A helical surface that mixes exposed leucine, valine and alanine with acidic and basic side chains poses a double problem: a binder must cover the hydrocarbon without stranding the charges beside it. Here that surface belonged to a DUF6900 domain-containing protein from Paraburkholderia, and the binder was a nanobody. All structures were computer models, and all binding effects were predicted from them rather than measured.

Target sequence: MNDERVELLLAIARRTLDIDTFESTGELDTDLHEVNIGDVVQALEAAYDAGLLVGYRIGRSECMESS

Starting nanobody: QVQLVESGGGLVQAGGSLRLSCAASGNTGSVVEIGWYRQTPGSQRELVATIFTWNGFIAGNTNYVDSVKGRFTISGDNAKNTVYLQMSSLKPEDTAVYYCNLDLVSRTSKDFESYWGQGTQVTVSS

Numbering runs sequentially along each chain and follows no antibody scheme. Each mutant was made from the best design so far and compared with it.

## Phe52 and Leu104

The first mutant changed Phe52 to Ser in CDR2 and Leu104 to Lys in CDR3. Phe52 had rested against target Leu8, Ala50, Leu53 and Val54, while Leu104 only grazed Leu53. The modelled interaction got much weaker, and the nanobody could not be placed reliably. Lost hydrophobic cover was a likely cause, although the lysine may have contributed.

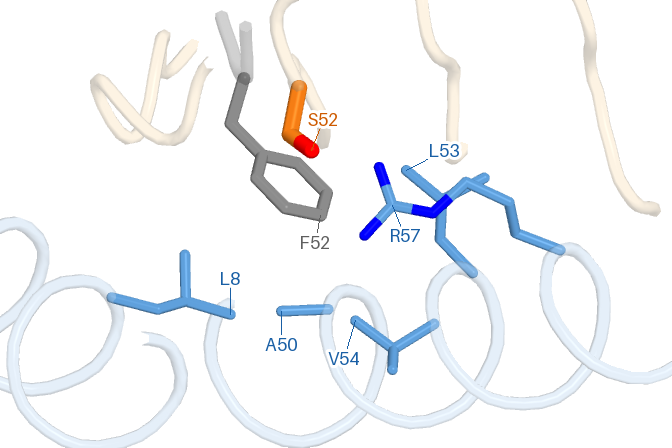
Phe52 to Ser, with the old side chain gray, the new one orange, and target residues including Leu8, Leu53 and Val54 blue. Here and below, any dashes link polar atoms that lie close in one sampled model; the description keeps to bonds found in a majority of the models.

## Asp103 and Glu113

In CDR3, Asp103 to Ser came with Glu113 to Tyr. Asp103 had touched target Tyr56 and formed a salt bridge with Arg60; Glu113 had no consistent partner. This mutant underperformed in silico. Its binding geometry was uncertain, but removing the charge opposite Arg60 plausibly hurt.

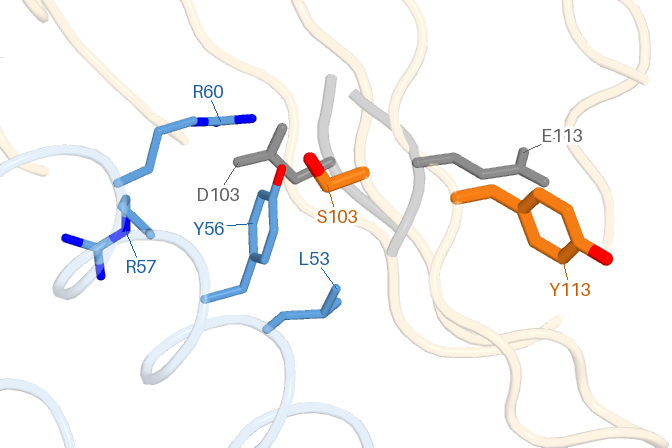
Asp103 to Ser and Glu113 to Tyr, with target Tyr56 and Arg60.

## Trp54

A single CDR2 swap, Trp54 to Ile, replaced a ring that lay against target Arg15, Thr16 and Ala46. The modelled interface improved, and the swap was kept. Ile54 met target Ala11, Ile12 and Arg15, perhaps fitting that helix more comfortably. Elsewhere, binder Asn63 gained a hydrogen bond to target Glu4, and binder Arg107 a salt bridge with target Glu45.

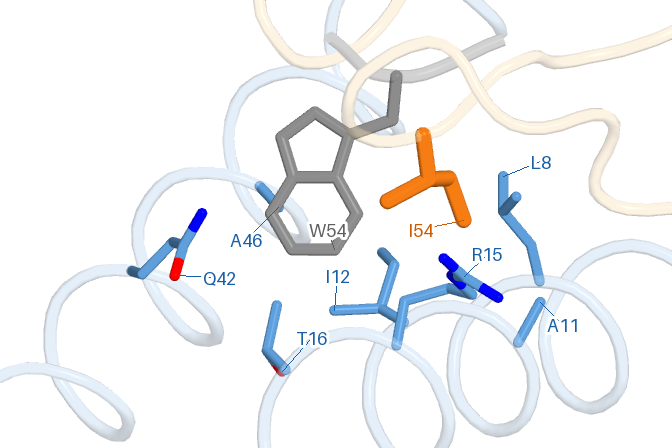
Trp54 to Ile, with target Ala11, Ile12, Arg15, Thr16 and Ala46.

## Phe52 and Asn101

Phe52 to Ser was paired with Asn101 to Arg in CDR3. The ring had covered target Leu8, Leu53 and Val54, and the asparagine had hydrogen-bonded to target Arg60. The modelled interface deteriorated sharply, leaving no dependable arrangement to inspect. Either uncovering the hydrophobic patch or setting a positive charge beside Arg60 could have been responsible.

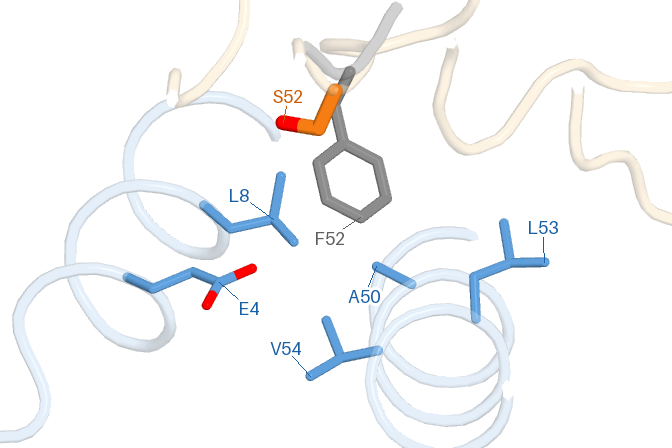
Phe52 to Ser, laid onto the earlier design's pose, with target Leu8, Leu53 and Val54.

## Ser30 and Arg107

This mutant combined Ser30 to Thr in CDR1 with Arg107 to Leu in CDR3. Ser30 had brushed target Asp49, whereas Arg107 formed salt bridges with target Glu45 and Asp49. It underperformed badly in silico and had no well-defined position on the target. Leucine cannot pair with acids, which may explain the loss, but neither swap was tested alone.

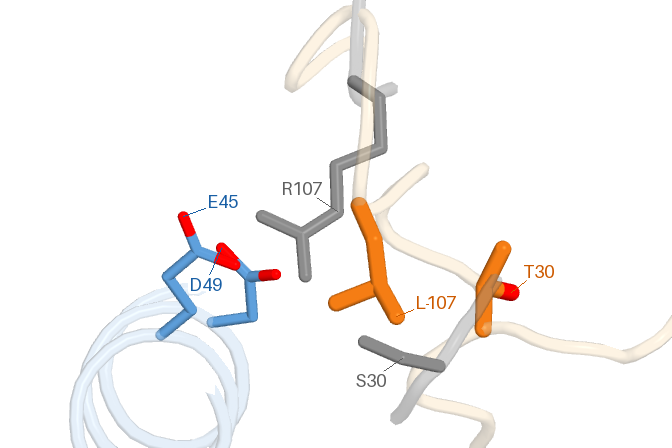
Arg107 to Leu and Ser30 to Thr, with target Glu45 and Asp49.

## Val31 and Phe52

Val31 to Ile enlarged a CDR1 residue facing target Ala46 and Ala50, while Phe52 to Tyr added a hydroxyl to the ring over target Leu8, Leu53 and Val54. The modelled interaction weakened. Ile31 reached more of the target, and Tyr52 hydrogen-bonded to target Glu4 and Arg57 but left Leu53 and Val54. The new contacts apparently did not repay the altered packing.

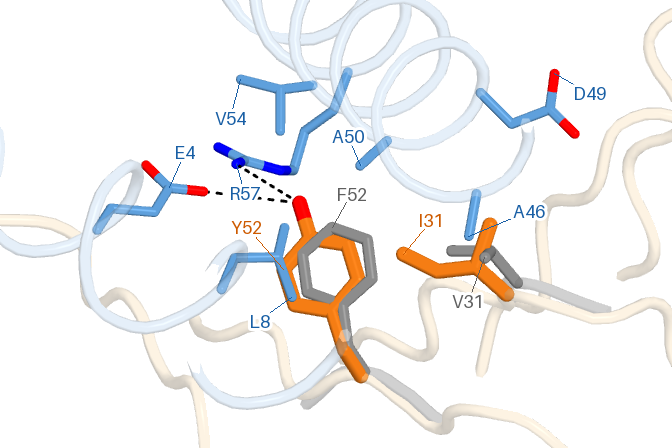
Val31 to Ile and Phe52 to Tyr, with target Glu4, Leu8, Ala50 and Arg57.

## Ser109 and Phe112

CDR3 received Ser109 to Arg and Phe112 to Val. Ser109 had no lasting contact, and Phe112 lay on target Leu52, Leu53 and Tyr56. The mutant outperformed the best design so far in silico, so both swaps were carried forward. Val112 kept the same partners, Arg109 found no stable one, and binder Arg107 lost its bridge to target Glu45. These contacts did not explain the gain.

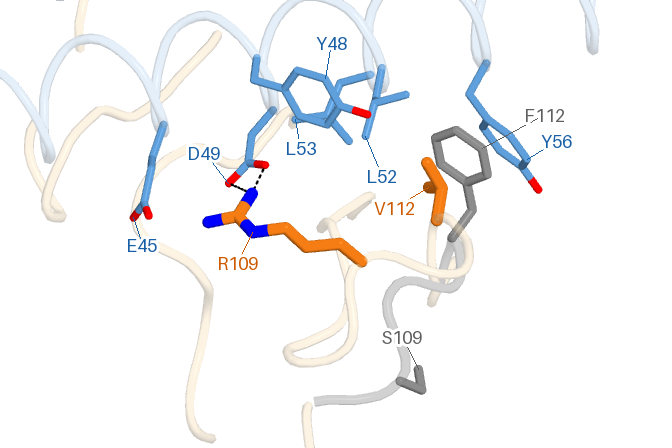
Phe112 to Val and Ser109 to Arg, with target Asp49, Leu52, Leu53 and Tyr56.

## Val31

Val31 to Phe put a ring where valine had touched target Ala46, Ala50 and Leu53. The modelled interface deteriorated. Phe31 added target Leu8 and Asp49, but binder Phe52 lost contact with target Leu53 and Val54, suggesting that the two rings competed for room.

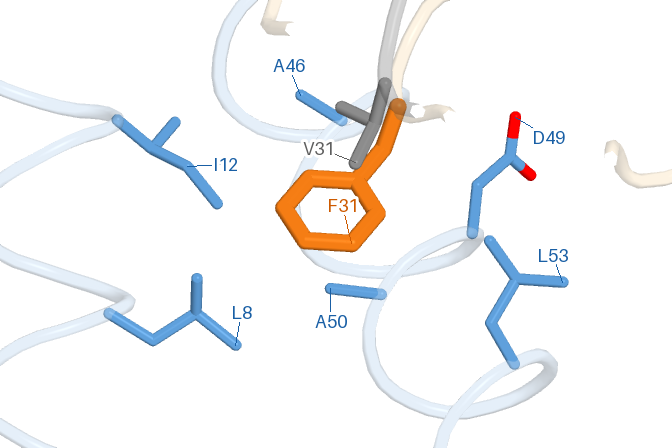
Val31 to Phe, with target Leu8, Ala46, Ala50 and Leu53.

## Alanine at 52

Phe52 to Ala left a methyl group in place of the side chain over target Leu8, Leu53 and Val54. The result was a far weaker modelled interaction. Ala52 made no persistent contact, and because this swap came alone, it pointed to the ring's packing as a major support.

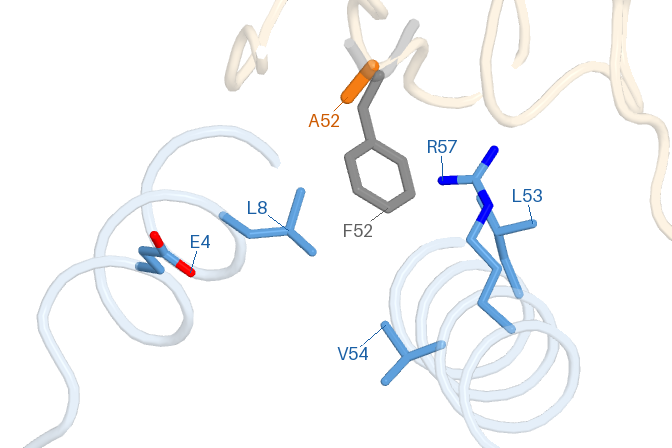
Phe52 to Ala, with target Leu8, Leu53 and Val54.

## Valine at 52

Phe52 to Val offered the same target patch a branched hydrocarbon. In silico, the mutant underperformed. Val52 reached only target Leu8, so hydrophobic character without the ring's reach seemed insufficient.

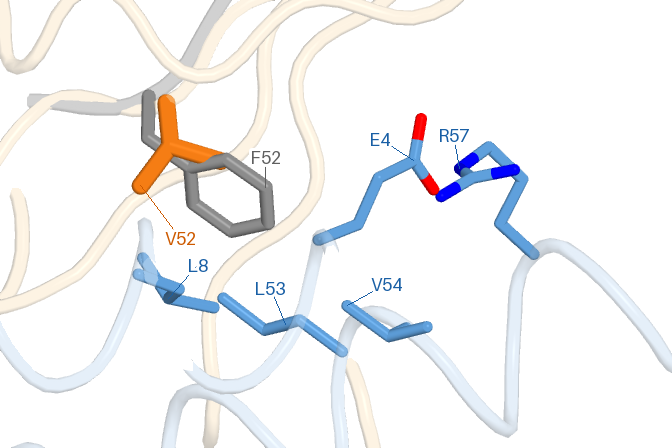
Phe52 to Val, with target Leu8, Leu53 and Val54.

## Val31 and Ile54

Val31 to Leu accompanied Ile54 to Ala. Val31 had contacted target Ala46, Ala50 and Leu53, and Ile54 had met target Ala11, Ile12 and Arg15. The modelled interaction got weaker. Leu31 traded target Ala46 for Asp49, while Ala54 had no regular partner. Alanine was probably too short, though the leucine's share could not be separated.

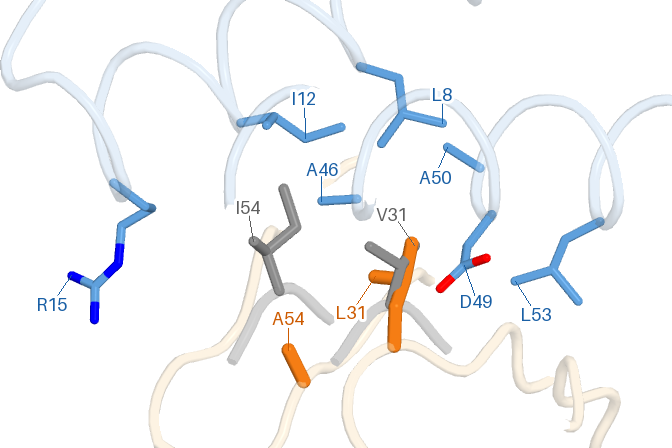
Val31 to Leu and Ile54 to Ala, with target Ile12, Arg15, Ala50 and Leu53.

## Asn55 and Val105

Asn55 to Tyr in CDR2 was joined by Val105 to Ala in CDR3. Asn55 had skimmed target Arg15 and Thr16; Val105 had sat against target Asp49, Leu52 and Leu53. The modelled interaction got stronger, and both swaps were retained.

Tyr55 lay across target Thr16, Gln42 and Ala46 and hydrogen-bonded to the Gln42 backbone, while Ala105 kept only Asp49. Binder Ser30 also engaged target Ala46 and Asp49, and binder Arg109 reached target Tyr48. The tyrosine may have filled unused space, or the alanine may have let the loops settle.

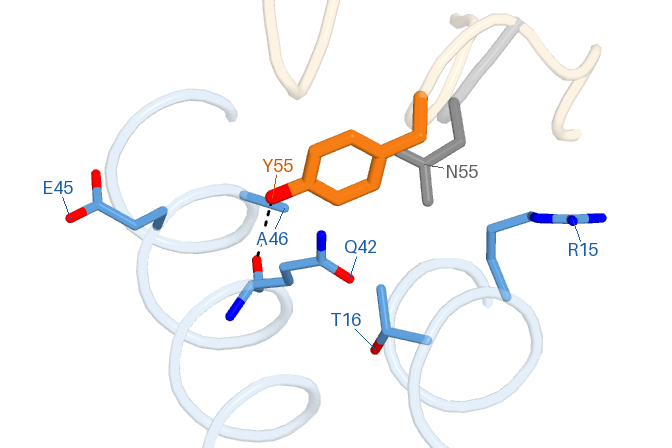
Asn55 to Tyr, with target Thr16, Gln42 and Ala46.

## Ile54 and Asp103

Ile54 to Val shortened the side chain on target Ala11, Ile12 and Arg15, and Asp103 to Met replaced the acid beside target Tyr56 and Arg60. The modelled interface deteriorated greatly. Val54 lost Ala11, and Met103 kept Tyr56 without the salt bridge. Binder Asn101 also lost its hydrogen bond to Arg60, so a disrupted polar network was a likely, though unisolated, cause.

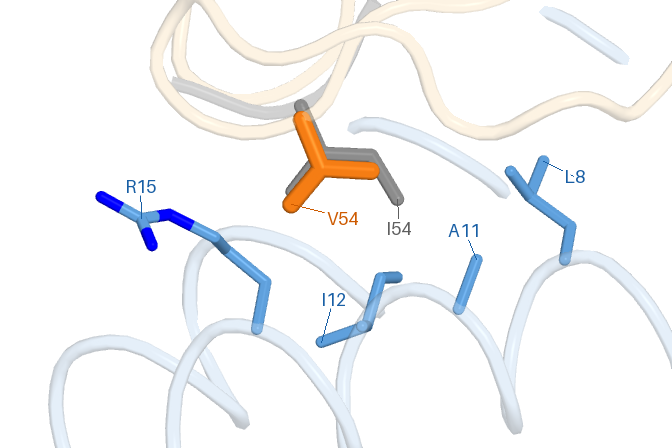
Ile54 to Val, with target Ala11, Ile12 and Arg15.

## Phe52 and Arg109

Phe52 to Tyr came with Arg109 to Lys. By now Phe52 touched target Leu8 and Val54, while Arg109 lay along target Tyr48 and Leu52 and formed a salt bridge with Asp49. The pair underperformed in silico. Tyr52 again left Val54 and bonded to target Glu4 and Arg57, and Lys109 held no contact despite its charge. Either conservative swap could have cost useful packing.

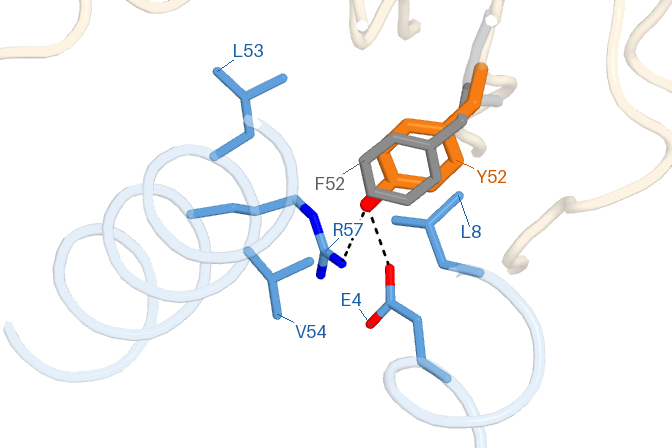
Phe52 to Tyr, with target Glu4, Leu8, Val54 and Arg57.

## Isoleucine at 52

Phe52 to Ile exchanged the ring on target Leu8 and Val54 for a large aliphatic group. A weaker modelled interaction followed. Like valine, isoleucine held only Leu8, again suggesting that the patch needed phenylalanine's length and flat shape.

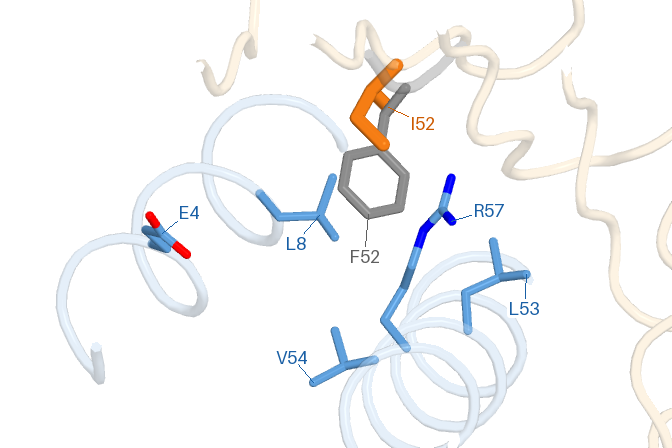
Phe52 to Ile, with target Leu8, Leu53 and Val54.

## Val32 and Ile54

This mutant carried Val32 to Ala in CDR1 and Ile54 to Phe. Val32 had scarcely met target Leu53, while Ile54 rested on target Ala11, Ile12 and Arg15. The modelled interaction was essentially unchanged, and neither swap was adopted. Ala32 remained peripheral, and Phe54 covered target Leu8, Ala11 and Ile12, apparently a comparable hydrophobic fit.

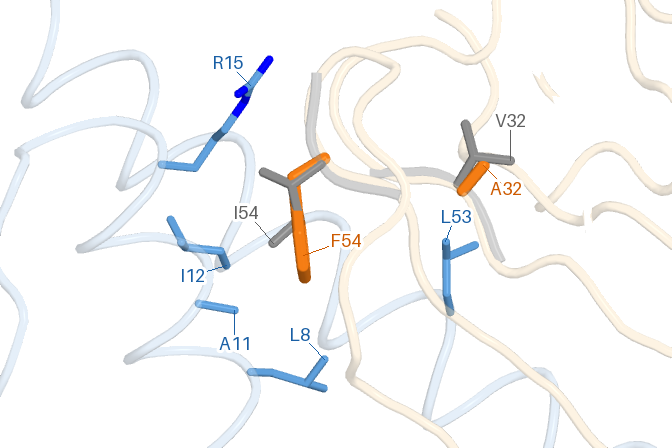
Ile54 to Phe and Val32 to Ala, with target Leu8, Ala11, Ile12 and Leu53.

## Tyr55 and Val112

Tyr55 to Ser was combined with Val112 to Lys. Tyr55 had spanned target Thr16, Gln42 and Ala46, and Val112 had covered target Leu52, Leu53 and Tyr56. The mutant underperformed by a wide margin in silico. Ser55 fell out of contact, while Lys112 kept only Tyr56 and sat near target Arg60. Lost packing and charge repulsion probably both contributed.

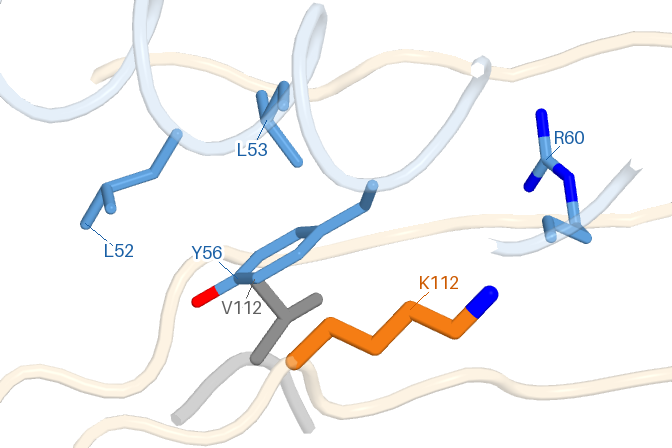
Val112 to Lys, with target Leu52, Leu53, Tyr56 and Arg60.

## Asn101 and Val112

Asn101 to Tyr and Val112 to Trp enlarged the residues facing target Arg60 and the Leu52, Leu53 and Tyr56 patch, respectively. The modelled interface deteriorated severely. Tyr101 still hydrogen-bonded to Arg60, but Trp112 lost the leucines, and binder Ser114 came off Tyr56. Together the rings may have been too bulky for CDR3 to sit closely.

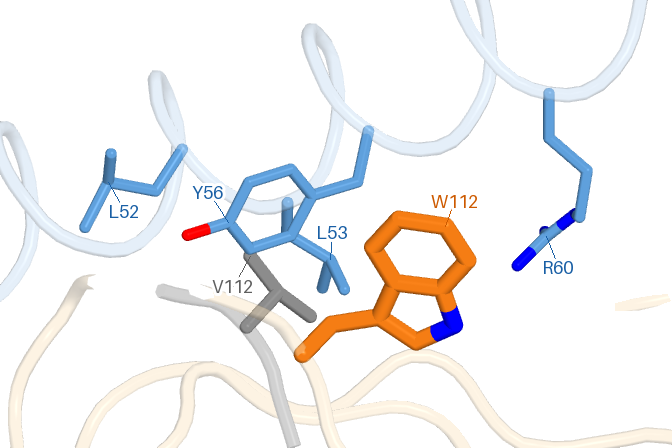
Val112 to Trp, with target Leu52, Leu53, Tyr56 and Arg60.

## What the predictions favored

The best design overall carried Trp54 to Ile, Asn55 to Tyr, Val105 to Ala, Ser109 to Arg and Phe112 to Val. It far outperformed the starting nanobody in silico, although its interface was predicted with only moderate confidence.

Final sequence: QVQLVESGGGLVQAGGSLRLSCAASGNTGSVVEIGWYRQTPGSQRELVATIFTIYGFIAGNTNYVDSVKGRFTISGDNAKNTVYLQMSSLKPEDTAVYYCNLDLASRTRKDVESYWGQGTQVTVSS

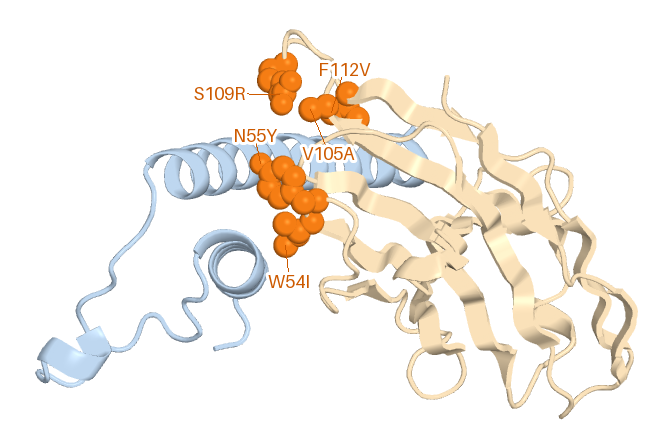
The final complex, with the target pale blue, the binder pale orange and side chains that differ from the start as orange spheres.

The clearest predicted preference was for phenylalanine at binder position 52, over target Leu8 and Val54. Alanine, valine and isoleucine each fell short alone, as did every pair containing serine or tyrosine there. Nearby, the predictions favored a compact valine at 31 and a substantial hydrophobic residue at 54 against target Ala11 and Ile12, with isoleucine preferred to tryptophan. Paired swaps supported, less directly, tyrosine at 55 by target Gln42 and valine at 112 on target Leu52, Leu53 and Tyr56.

Around this hydrophobic core, the favored models gave the target's charges partners. Binder Asp103, Asn101, Ser114 and framework Tyr37 surrounded target Arg60, and binder Glu33, which was never varied, paired with target Arg57. A CDR3 arginine, first at 107 and finally at 109, met target Asp49.

The predictions argued against removing those charge partners, placing positive side chains near target Arg60, or adding large rings at binder position 31 or at 101 and 112 together. Extra contacts or hydrogen bonds were no guarantee of a stronger modelled interaction when they displaced existing packing.